# Tuning a minibinder against kilB

The target was the Streptomyces protein kilB, or possibly one domain of it. Its site is mostly helical and mixes exposed tryptophans with charged side chains. The starting design, a 90-residue minibinder, faced it mainly with its second and third helices.

Target sequence: MNQLWASLIGVVLGGGMSYLAQLTTARQAARTEDKRQATQLAEARRAERLDVIREFIQLAQQGIRLAEERYEALDWSSGRTPEWLAAERALVERLWICERMILVLIGPKLYQLAWDYASAVHHVLWEDLGEPEAAWNHLRGPMNIFLNAAHEKLG

Starting binder: GKERAQRERVREIRAFQREVRRKAREYAAGANPEDAEQIRSYAKRLIAFMDRQIARVRKPEITEVEIELARLAARNALDFFLDFLEVLAS

A model of the two together, with the target as the first chain:
Amino acid sequence: MNQLWASLIGVVLGGGMSYLAQLTTARQAARTEDKRQATQLAEARRAERLDVIREFIQLAQQGIRLAEERYEALDWSSGRTPEWLAAERALVERLWICERMILVLIGPKLYQLAWDYASAVHHVLWEDLGEPEAAWNHLRGPMNIFLNAAHEKLG
Amino acid sequence: GKERAQRERVREIRAFQREVRRKAREYAAGANPEDAEQIRSYAKRLIAFMDRQIARVRKPEITEVEIELARLAARNALDFFLDFLEVLAS
């Protein structure tokens, strides 16, 4: 289960500290230097998009694990402890922020797919589908659609 | 009590649905055909999502905390739709 997430997450860490170069008087006469700056900015923008996508995937994965915890309880109702509800609230709020970041930094098409995936996670957190495998089957489609679209935006 | 909170939250979420429909009509009318379809398709899914939150709020076993979570989910969906429309129109 974690192997799909690990390959995507592993790509993000190496590039995550690139910052937009501060605009100063680095204007130089050489046209080559202008091209190098444009390349550096493009790479910084790609790193920002990768960071946002990585964070969203990590949060969605945490949501899947939180949903699986509901099936480990004595029954579905008893799994809604105050601790579980607090964790669910914190997770969903972070997901919502991350979805907005996808809208702003990447665009409305990937945002809609992120929203669809997060909505599927929200559904399996709240509805008893009988067993953990049913929850996973519910999430597979939206997850794959999002991952494929995110891959296109990164590559 | 709880029953009153449930009725109030259902009413509130239905107001969010009305606002989604109103904004969708407004922005789709001024949009090119591709964007108008995008707006209508997204609005439809948001309305369905909000219907699910209403169903959650109506469950007899739901707690007051869970009612608030359902309201926040529906409110967030409305706010994101408005942000989406601003990005699309810009």
């Amino acid at each position: 289960m974690n192997q799909l997430w690990a390959s995507l997450i592993g790509v993000v860490l190496g590039g995550g500290m690139s910052y937009l170069a501060q605009l100063t008087t680095a204007r130089q006469a050489a046209r080559t230097e202008d091209k190098r700056q444009a390349t550096q900015l493009a790479e910084a923008r790609r790193a920002e998009r990768l960071d946002v996508i990585r964070e969203f995937i990590q949060l969605a994965q945490q949501g899947i694990r939180l949903a699986e915890e509901r099936y480990e309880a004595l029954d579905w109702s008893s799994g809604r402890t105050p601790e579980w509800l607090a964790a669910e609230r914190a997770l969903v709020e972070r997901l919502w922020i991350c979805e907005r970041m996808i809208l702003v930094l990447i665009g409305p098409k990937l945002y809609q797919l992120a929203w669809d995936y997060a909505s599927a996670v929200h559904h399996v957190l709240w509805e008893d589908l009988g067993e953990p495998e049913a929850a996973w089957n519910h999430l597979r489609g939206p997850m794959n659609i999002f991952l494929n679209a995110a891959h296109e935006k990164l590559g | 009590g709880k029953e009153r909170a449930q009725r109030e939250r259902v009413r509130e979420i239905r107001a969010f649905q009305r606002e989604v429909r109103r904004k969708a009509r407004e922005y789709a009318a001024g949009a090119n055909p591709e964007d108008a379809e995008q707006i209508r398709s997204y609005a439809k899914r948001l309305i369905a999502f909000m219907d699910r939150q209403i169903a959650r709020v109506r469950k007899p076993e739901i707690t007051e905390v869970e009612i608030e979570l359902a309201r926040l989910a529906a409110r967030n969906a409305l706010d994101f739709f408005l942000d989406f429309l601003e990005v699309l129109a810009s």

All structures and binding effects here came from computation rather than experiment. Each mutant of the binder was compared with the parent, meaning the best design up to that point.

## 1. E66D

E66D was predicted to destabilize the complex. In the parent, E66 on helix 3 formed a salt bridge with target R80 and lay against target L85 and W126. The mutant could not be placed reliably, but aspartate keeps the charge on a shorter chain, so reach may matter here.

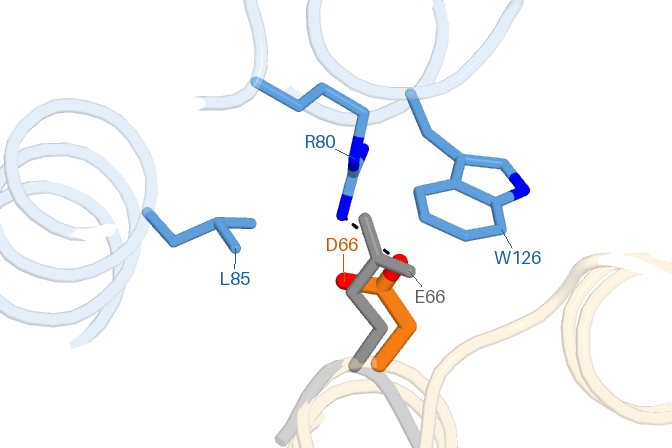
E66D beside target R80, L85 and W126, with the old side chain gray, the new one orange and target residues blue. Only one of the repeated predictions is pictured each time, with dashes for its possible hydrogen bonds; only those that persist from model to model count as bonds in the text.

## 2. R52T + E66K

R52T + E66K was a far poorer predicted binder, with no dependable pose. Binder R52 had only grazed target H123, whereas E66 had paired with target R80. A positive lysine facing that arginine is the likelier culprit, though the mutations were not tested separately.

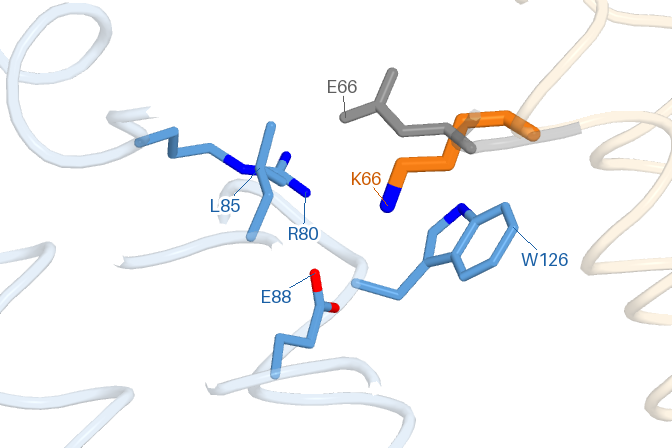
E66K with target R80, L85, E88 and W126.

## 3. R56K

Computed binding fell sharply with R56K. The arginine, on helix 2, had hydrogen-bonded to target H122 and rested on target W126. Lysine's contacts were uncertain, but the result suggests that charge alone could not replace arginine's flat, hydrogen-bonding guanidinium group.

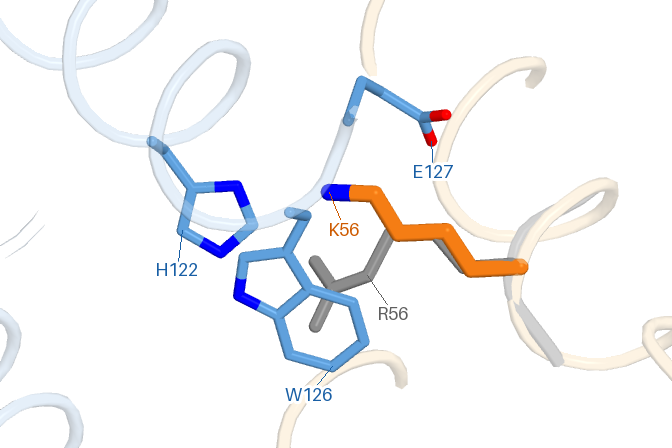
R56K near target H122, W126 and E127.

## 4. E66G + F84N

The modelled interaction got much weaker with E66G + F84N, and no trustworthy pose emerged. Glycine removed the partner of target R80, while a small polar asparagine replaced the ring that had covered target P108, Y111 and Q112. Either loss, or both, could explain the drop.

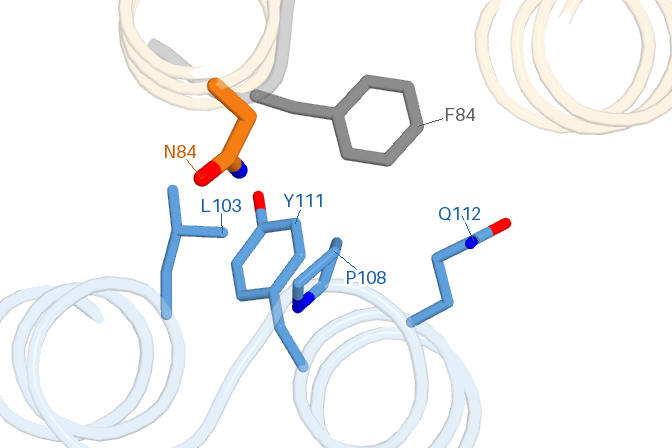
F84N, laid onto the parent's pose, with target L103, P108, Y111 and Q112.

## 5. V87L

V87L was predicted to be deleterious. The valine, near the end of helix 3, had packed against target L103. Leucine is also hydrophobic but longer and differently branched, so it may have fitted poorly, although there was no reliable pose to confirm this.

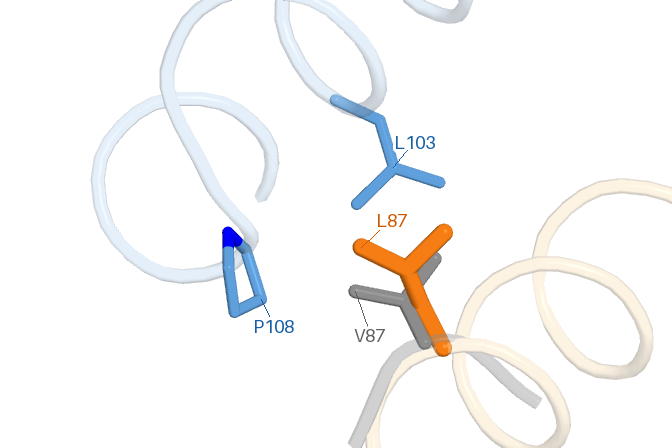
V87L next to target L103 and P108.

## 6. Q38T + E66P

Q38T + E66P lowered computed binding and left the binder's placement uncertain. Q38, on helix 2, had only brushed target K109 and Q112. Proline cannot form a salt bridge with target R80 and can disturb a helix, making it the more plausible cause.

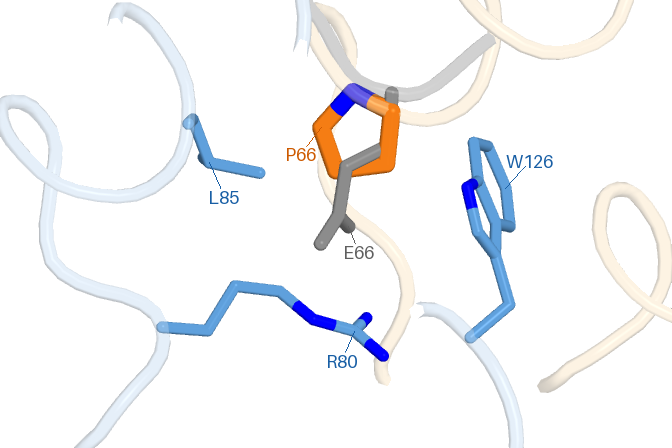
E66P with target R80, L85 and W126.

## 7. L69R

L69R was predicted to be neutral, so the starting design remained the parent. Like the leucine on helix 3, arginine lay against target R89 and W126. It added a salt bridge to target E88 but brought positive charge close to R89, effects that may have cancelled. Elsewhere, binder Q38 gained packing with target Q112, while binder E66 and A73 lost theirs with target L85 and W96, respectively.

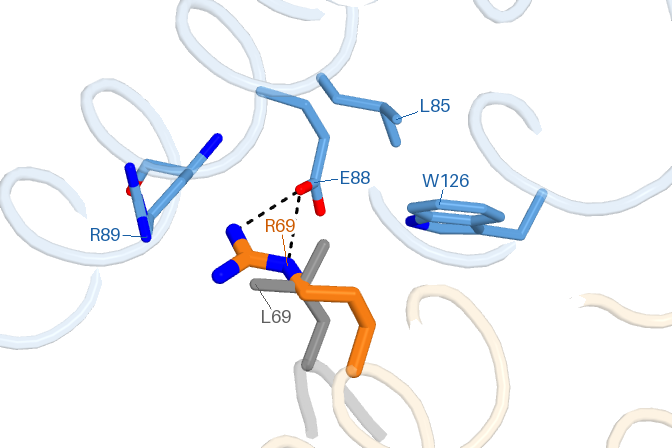
L69R among target L85, E88, R89 and W126.

## 8. Y42F + A73W

Y42F + A73W was a far better predicted binder and became the parent. On helix 2, F42 gave up the tyrosine's hydrogen bond to target Y111 but still packed against target Y111, Q112 and W115. On helix 3, W73 reached target V92 and H122, where alanine had touched target W96.

Binder Q38 also gained a hydrogen bond to target Q112, and binder F80 gained a backbone hydrogen bond with target Y111 and contact with target W115. The interface seemed to have settled more closely, but this mutant alone could not show which mutation was responsible.

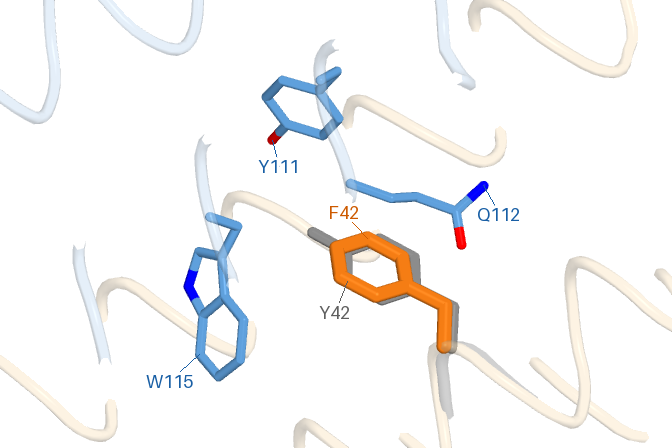
Y42F against target Y111, Q112 and W115.

## 9. W73N

W73N left computed binding about level and was not kept. Asparagine lost the contact with target V92, stayed against target H122, and hydrogen-bonded to both H122 and target R89. Either these polar contacts compensated or the large ring had been contributing little.

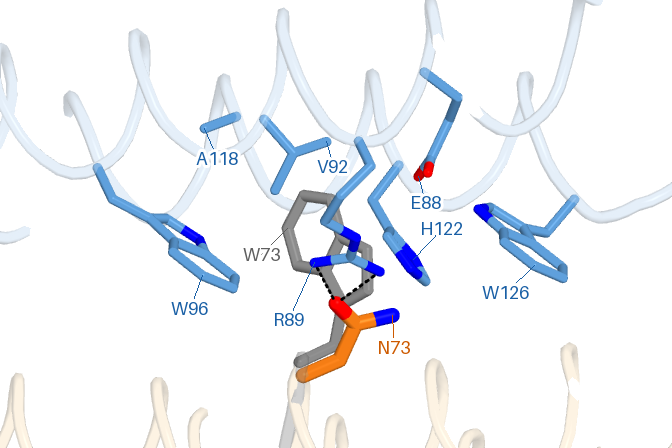
W73N with nearby target residues, including R89, V92, W96 and H122.

## 10. F49W + K59L

F49W + K59L weakened the modelled interaction. On helix 2, tryptophan touched the same target residues as phenylalanine had: W115, S119 and H122. In the binder's loop, leucine lost K59's salt bridge to target E127 and made no lasting contact. That loss is the simplest explanation, though the bulkier ring may share the blame.

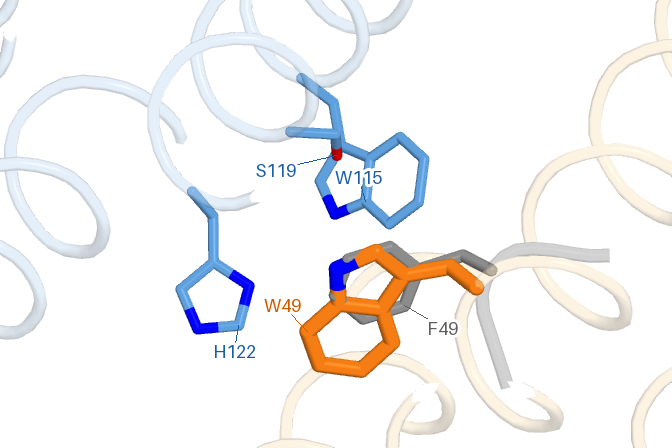
F49W facing target W115, S119 and H122.

## 11. L69M + W73Q

Predicted binding hardly moved with L69M + W73Q, and the parent stayed. Methionine kept contact with target W126 but not R89, while glutamine left target V92 and hydrogen-bonded to target H122. Binder F49 and R56 lost their contacts with that histidine, and binder Q38 picked up target K109, so gains and losses may have balanced.

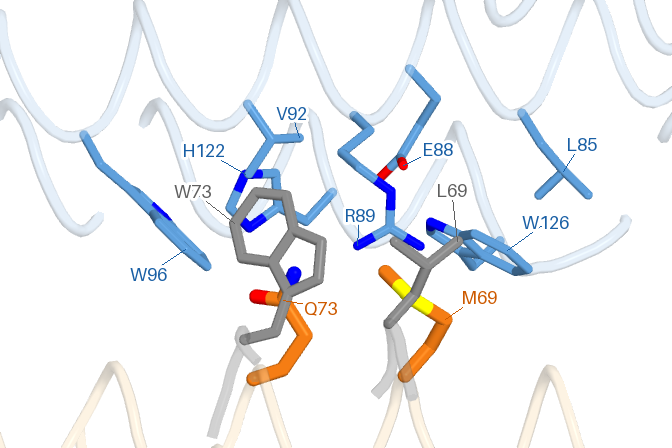
W73Q and L69M amid target residues including R89, V92, H122 and W126.

## 12. F42V + R45L

F42V + R45L was predicted to destabilize the complex severely, and its pose was unresolved. Valine removed the ring lying on target Y111, Q112 and W115. Leucine could reproduce neither R45's hydrogen bond to target Q112 nor its salt bridge to target D116. Helix 2 probably lost neighboring anchors together, with their individual costs unknown.

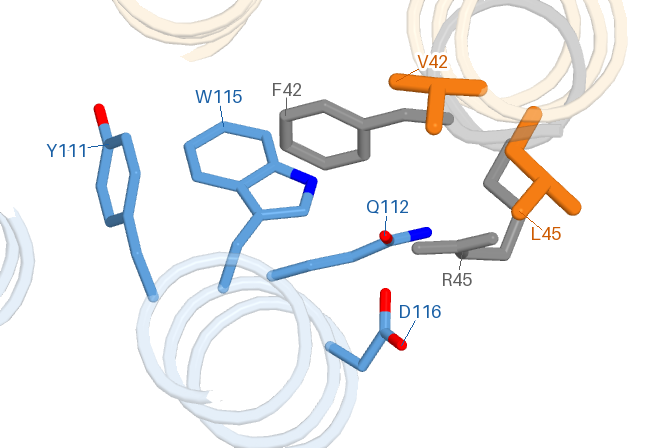
F42V and R45L with target Y111, Q112, W115 and D116.

## 13. A70L

Computed binding went up with A70L, which was carried forward. The alanine on helix 3 had made no consistent target contact, whereas leucine reached target W126. Covering more of that indole with a helix-friendly hydrophobic side chain plausibly drove the gain. Binder Q53 also gained a hydrogen bond to target H122, and binder R56 packed against target E127.

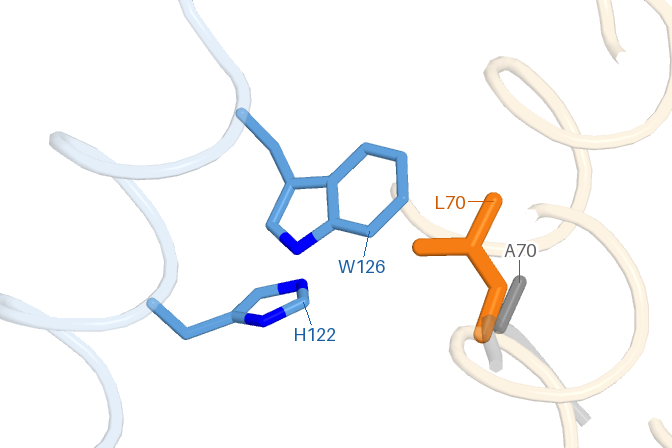
A70L beside target H122 and W126.

## 14. L69D

L69D made little difference to the modelled interaction and was set aside. Aspartate still touched target W126 but exchanged packing on target L85 and R89 for a salt bridge to R89, close to the target's negative E88. Binder Q53 lost its bond to target H122. As with arginine here, attraction to one charged neighbor may have been offset by repulsion from the other.

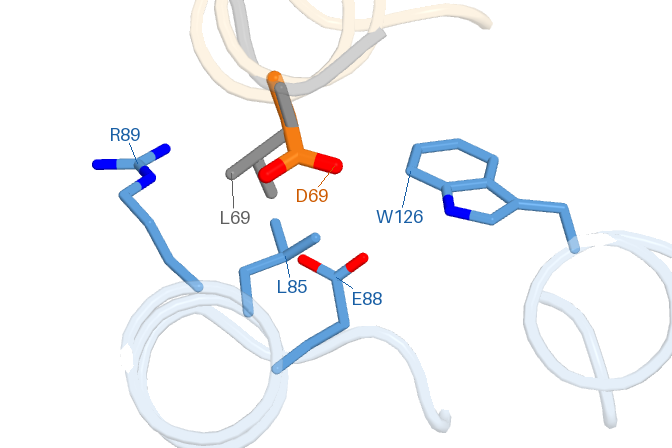
L69D among target L85, E88, R89 and W126.

## 15. F42Y

The reversion F42Y gave a poorer predicted binder, so F42 stayed. Tyrosine kept the packing on target Q112 and W115 and added Y111, without hydrogen-bonding to it, while binder Q53 lost its bond to target H122. The hydroxyl may be costly to accommodate in this aromatic patch. This single change suggested that Y42F had contributed to the gain in mutant 8.

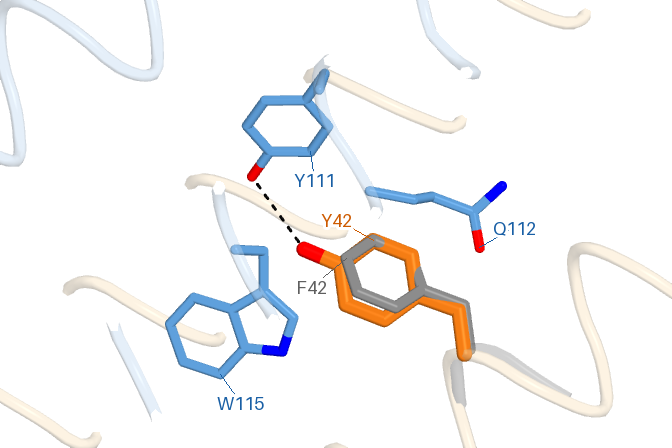
F42Y against target Y111, Q112 and W115.

## 16. W73A

The reversion W73A was predicted to be beneficial and became the parent. Alanine still touched target W96 and H122, but lost the tryptophan's contact with target V92 and its hydrogen bond to H122. Binder Q53's bond to H122 disappeared too. These losses do not explain the improvement, though perhaps tryptophan was crowded with L70 a turn away on the same helix.

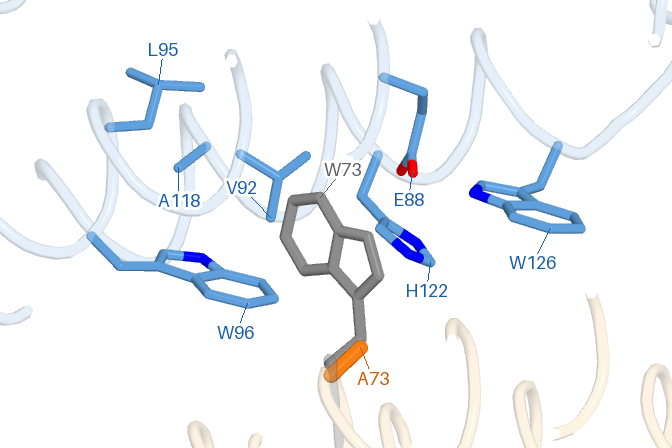
W73A with surrounding target residues, including V92, W96 and H122.

## 17. A77E

With A77E, the modelled interaction got weaker. The alanine on helix 3 had only skimmed target W115. Glutamate packed against it and hydrogen-bonded to target W96 and W115, but sat near target E99. Repulsion and the cost of burying a charge probably outweighed the new bonds. Some packing elsewhere also slipped, including binder F49 on target S119 and binder A73 on target H122.

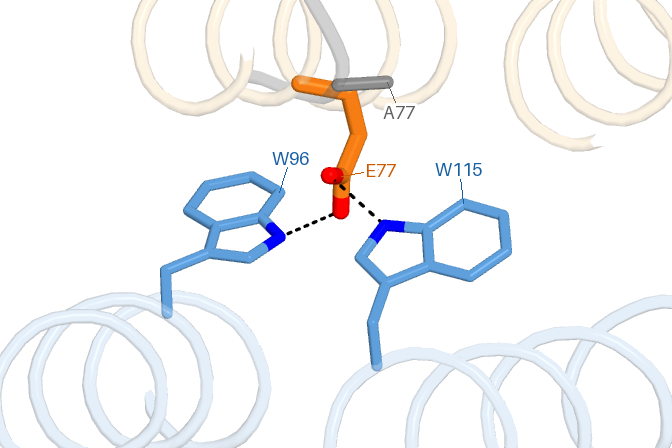
A77E near target W96 and W115.

## 18. L88F

L88F was predicted to be neutral and was not adopted. Near the tip of helix 3, leucine and phenylalanine both rested on target P108, and binder A77 gained contact with target W115 in the mutant. The larger ring apparently found little extra surface to cover.

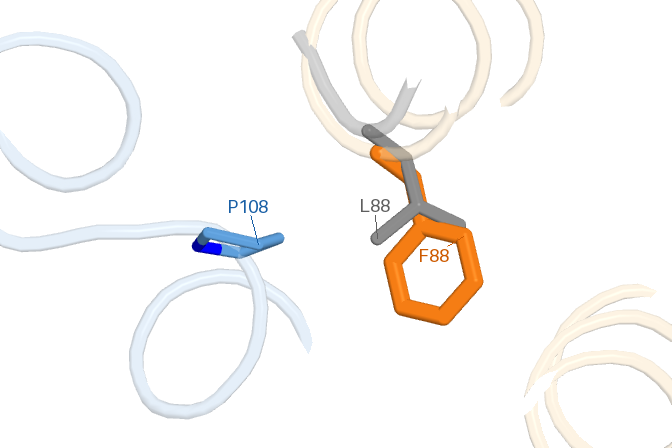
L88F next to target P108.

## What kilB wants from a binder

The best design was mutant 16, a far better predicted binder than the start, with a confidently modelled interface. It differed from the start only by Y42F + A70L.

Final binder: GKERAQRERVREIRAFQREVRRKAREYAAGANPEDAEQIRSFAKRLIAFMDRQIARVRKPEITEVEIELLRLAARNALDFFLDFLEVLAS

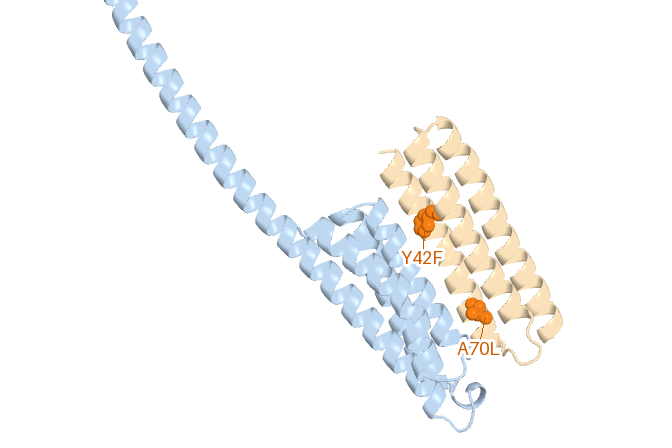
The final complex, with the target pale blue, the binder pale orange and the side chains changed by Y42F and A70L as orange spheres.

The predictions favored hydrophobic cover for the target's aromatic residues. Binder F42, L46 and F49 gathered on target W115, binder F80 and F84 together spanned target W96 and Y111, and binder L70 covered target W126. Phenylalanine was preferred to tyrosine at binder position 42.

Around that core, the favored design kept its charge pairs: binder R45 with target D116, binder R56 and K59 with target E127, binder E66 with target R80, and binder D83, which was never varied, with target R100. At binder positions 56 and 66, even swaps that preserved charge lowered computed binding.

Binder position 69 tolerated hydrophobic residues or either charge, and 88 accepted leucine or phenylalanine. Position 73 took varied side chains, but alanine beat tryptophan alongside L70. The predictions argued against glutamate at 77, leucine in place of valine at 87, and combinations that stripped away both an aromatic contact and a salt bridge.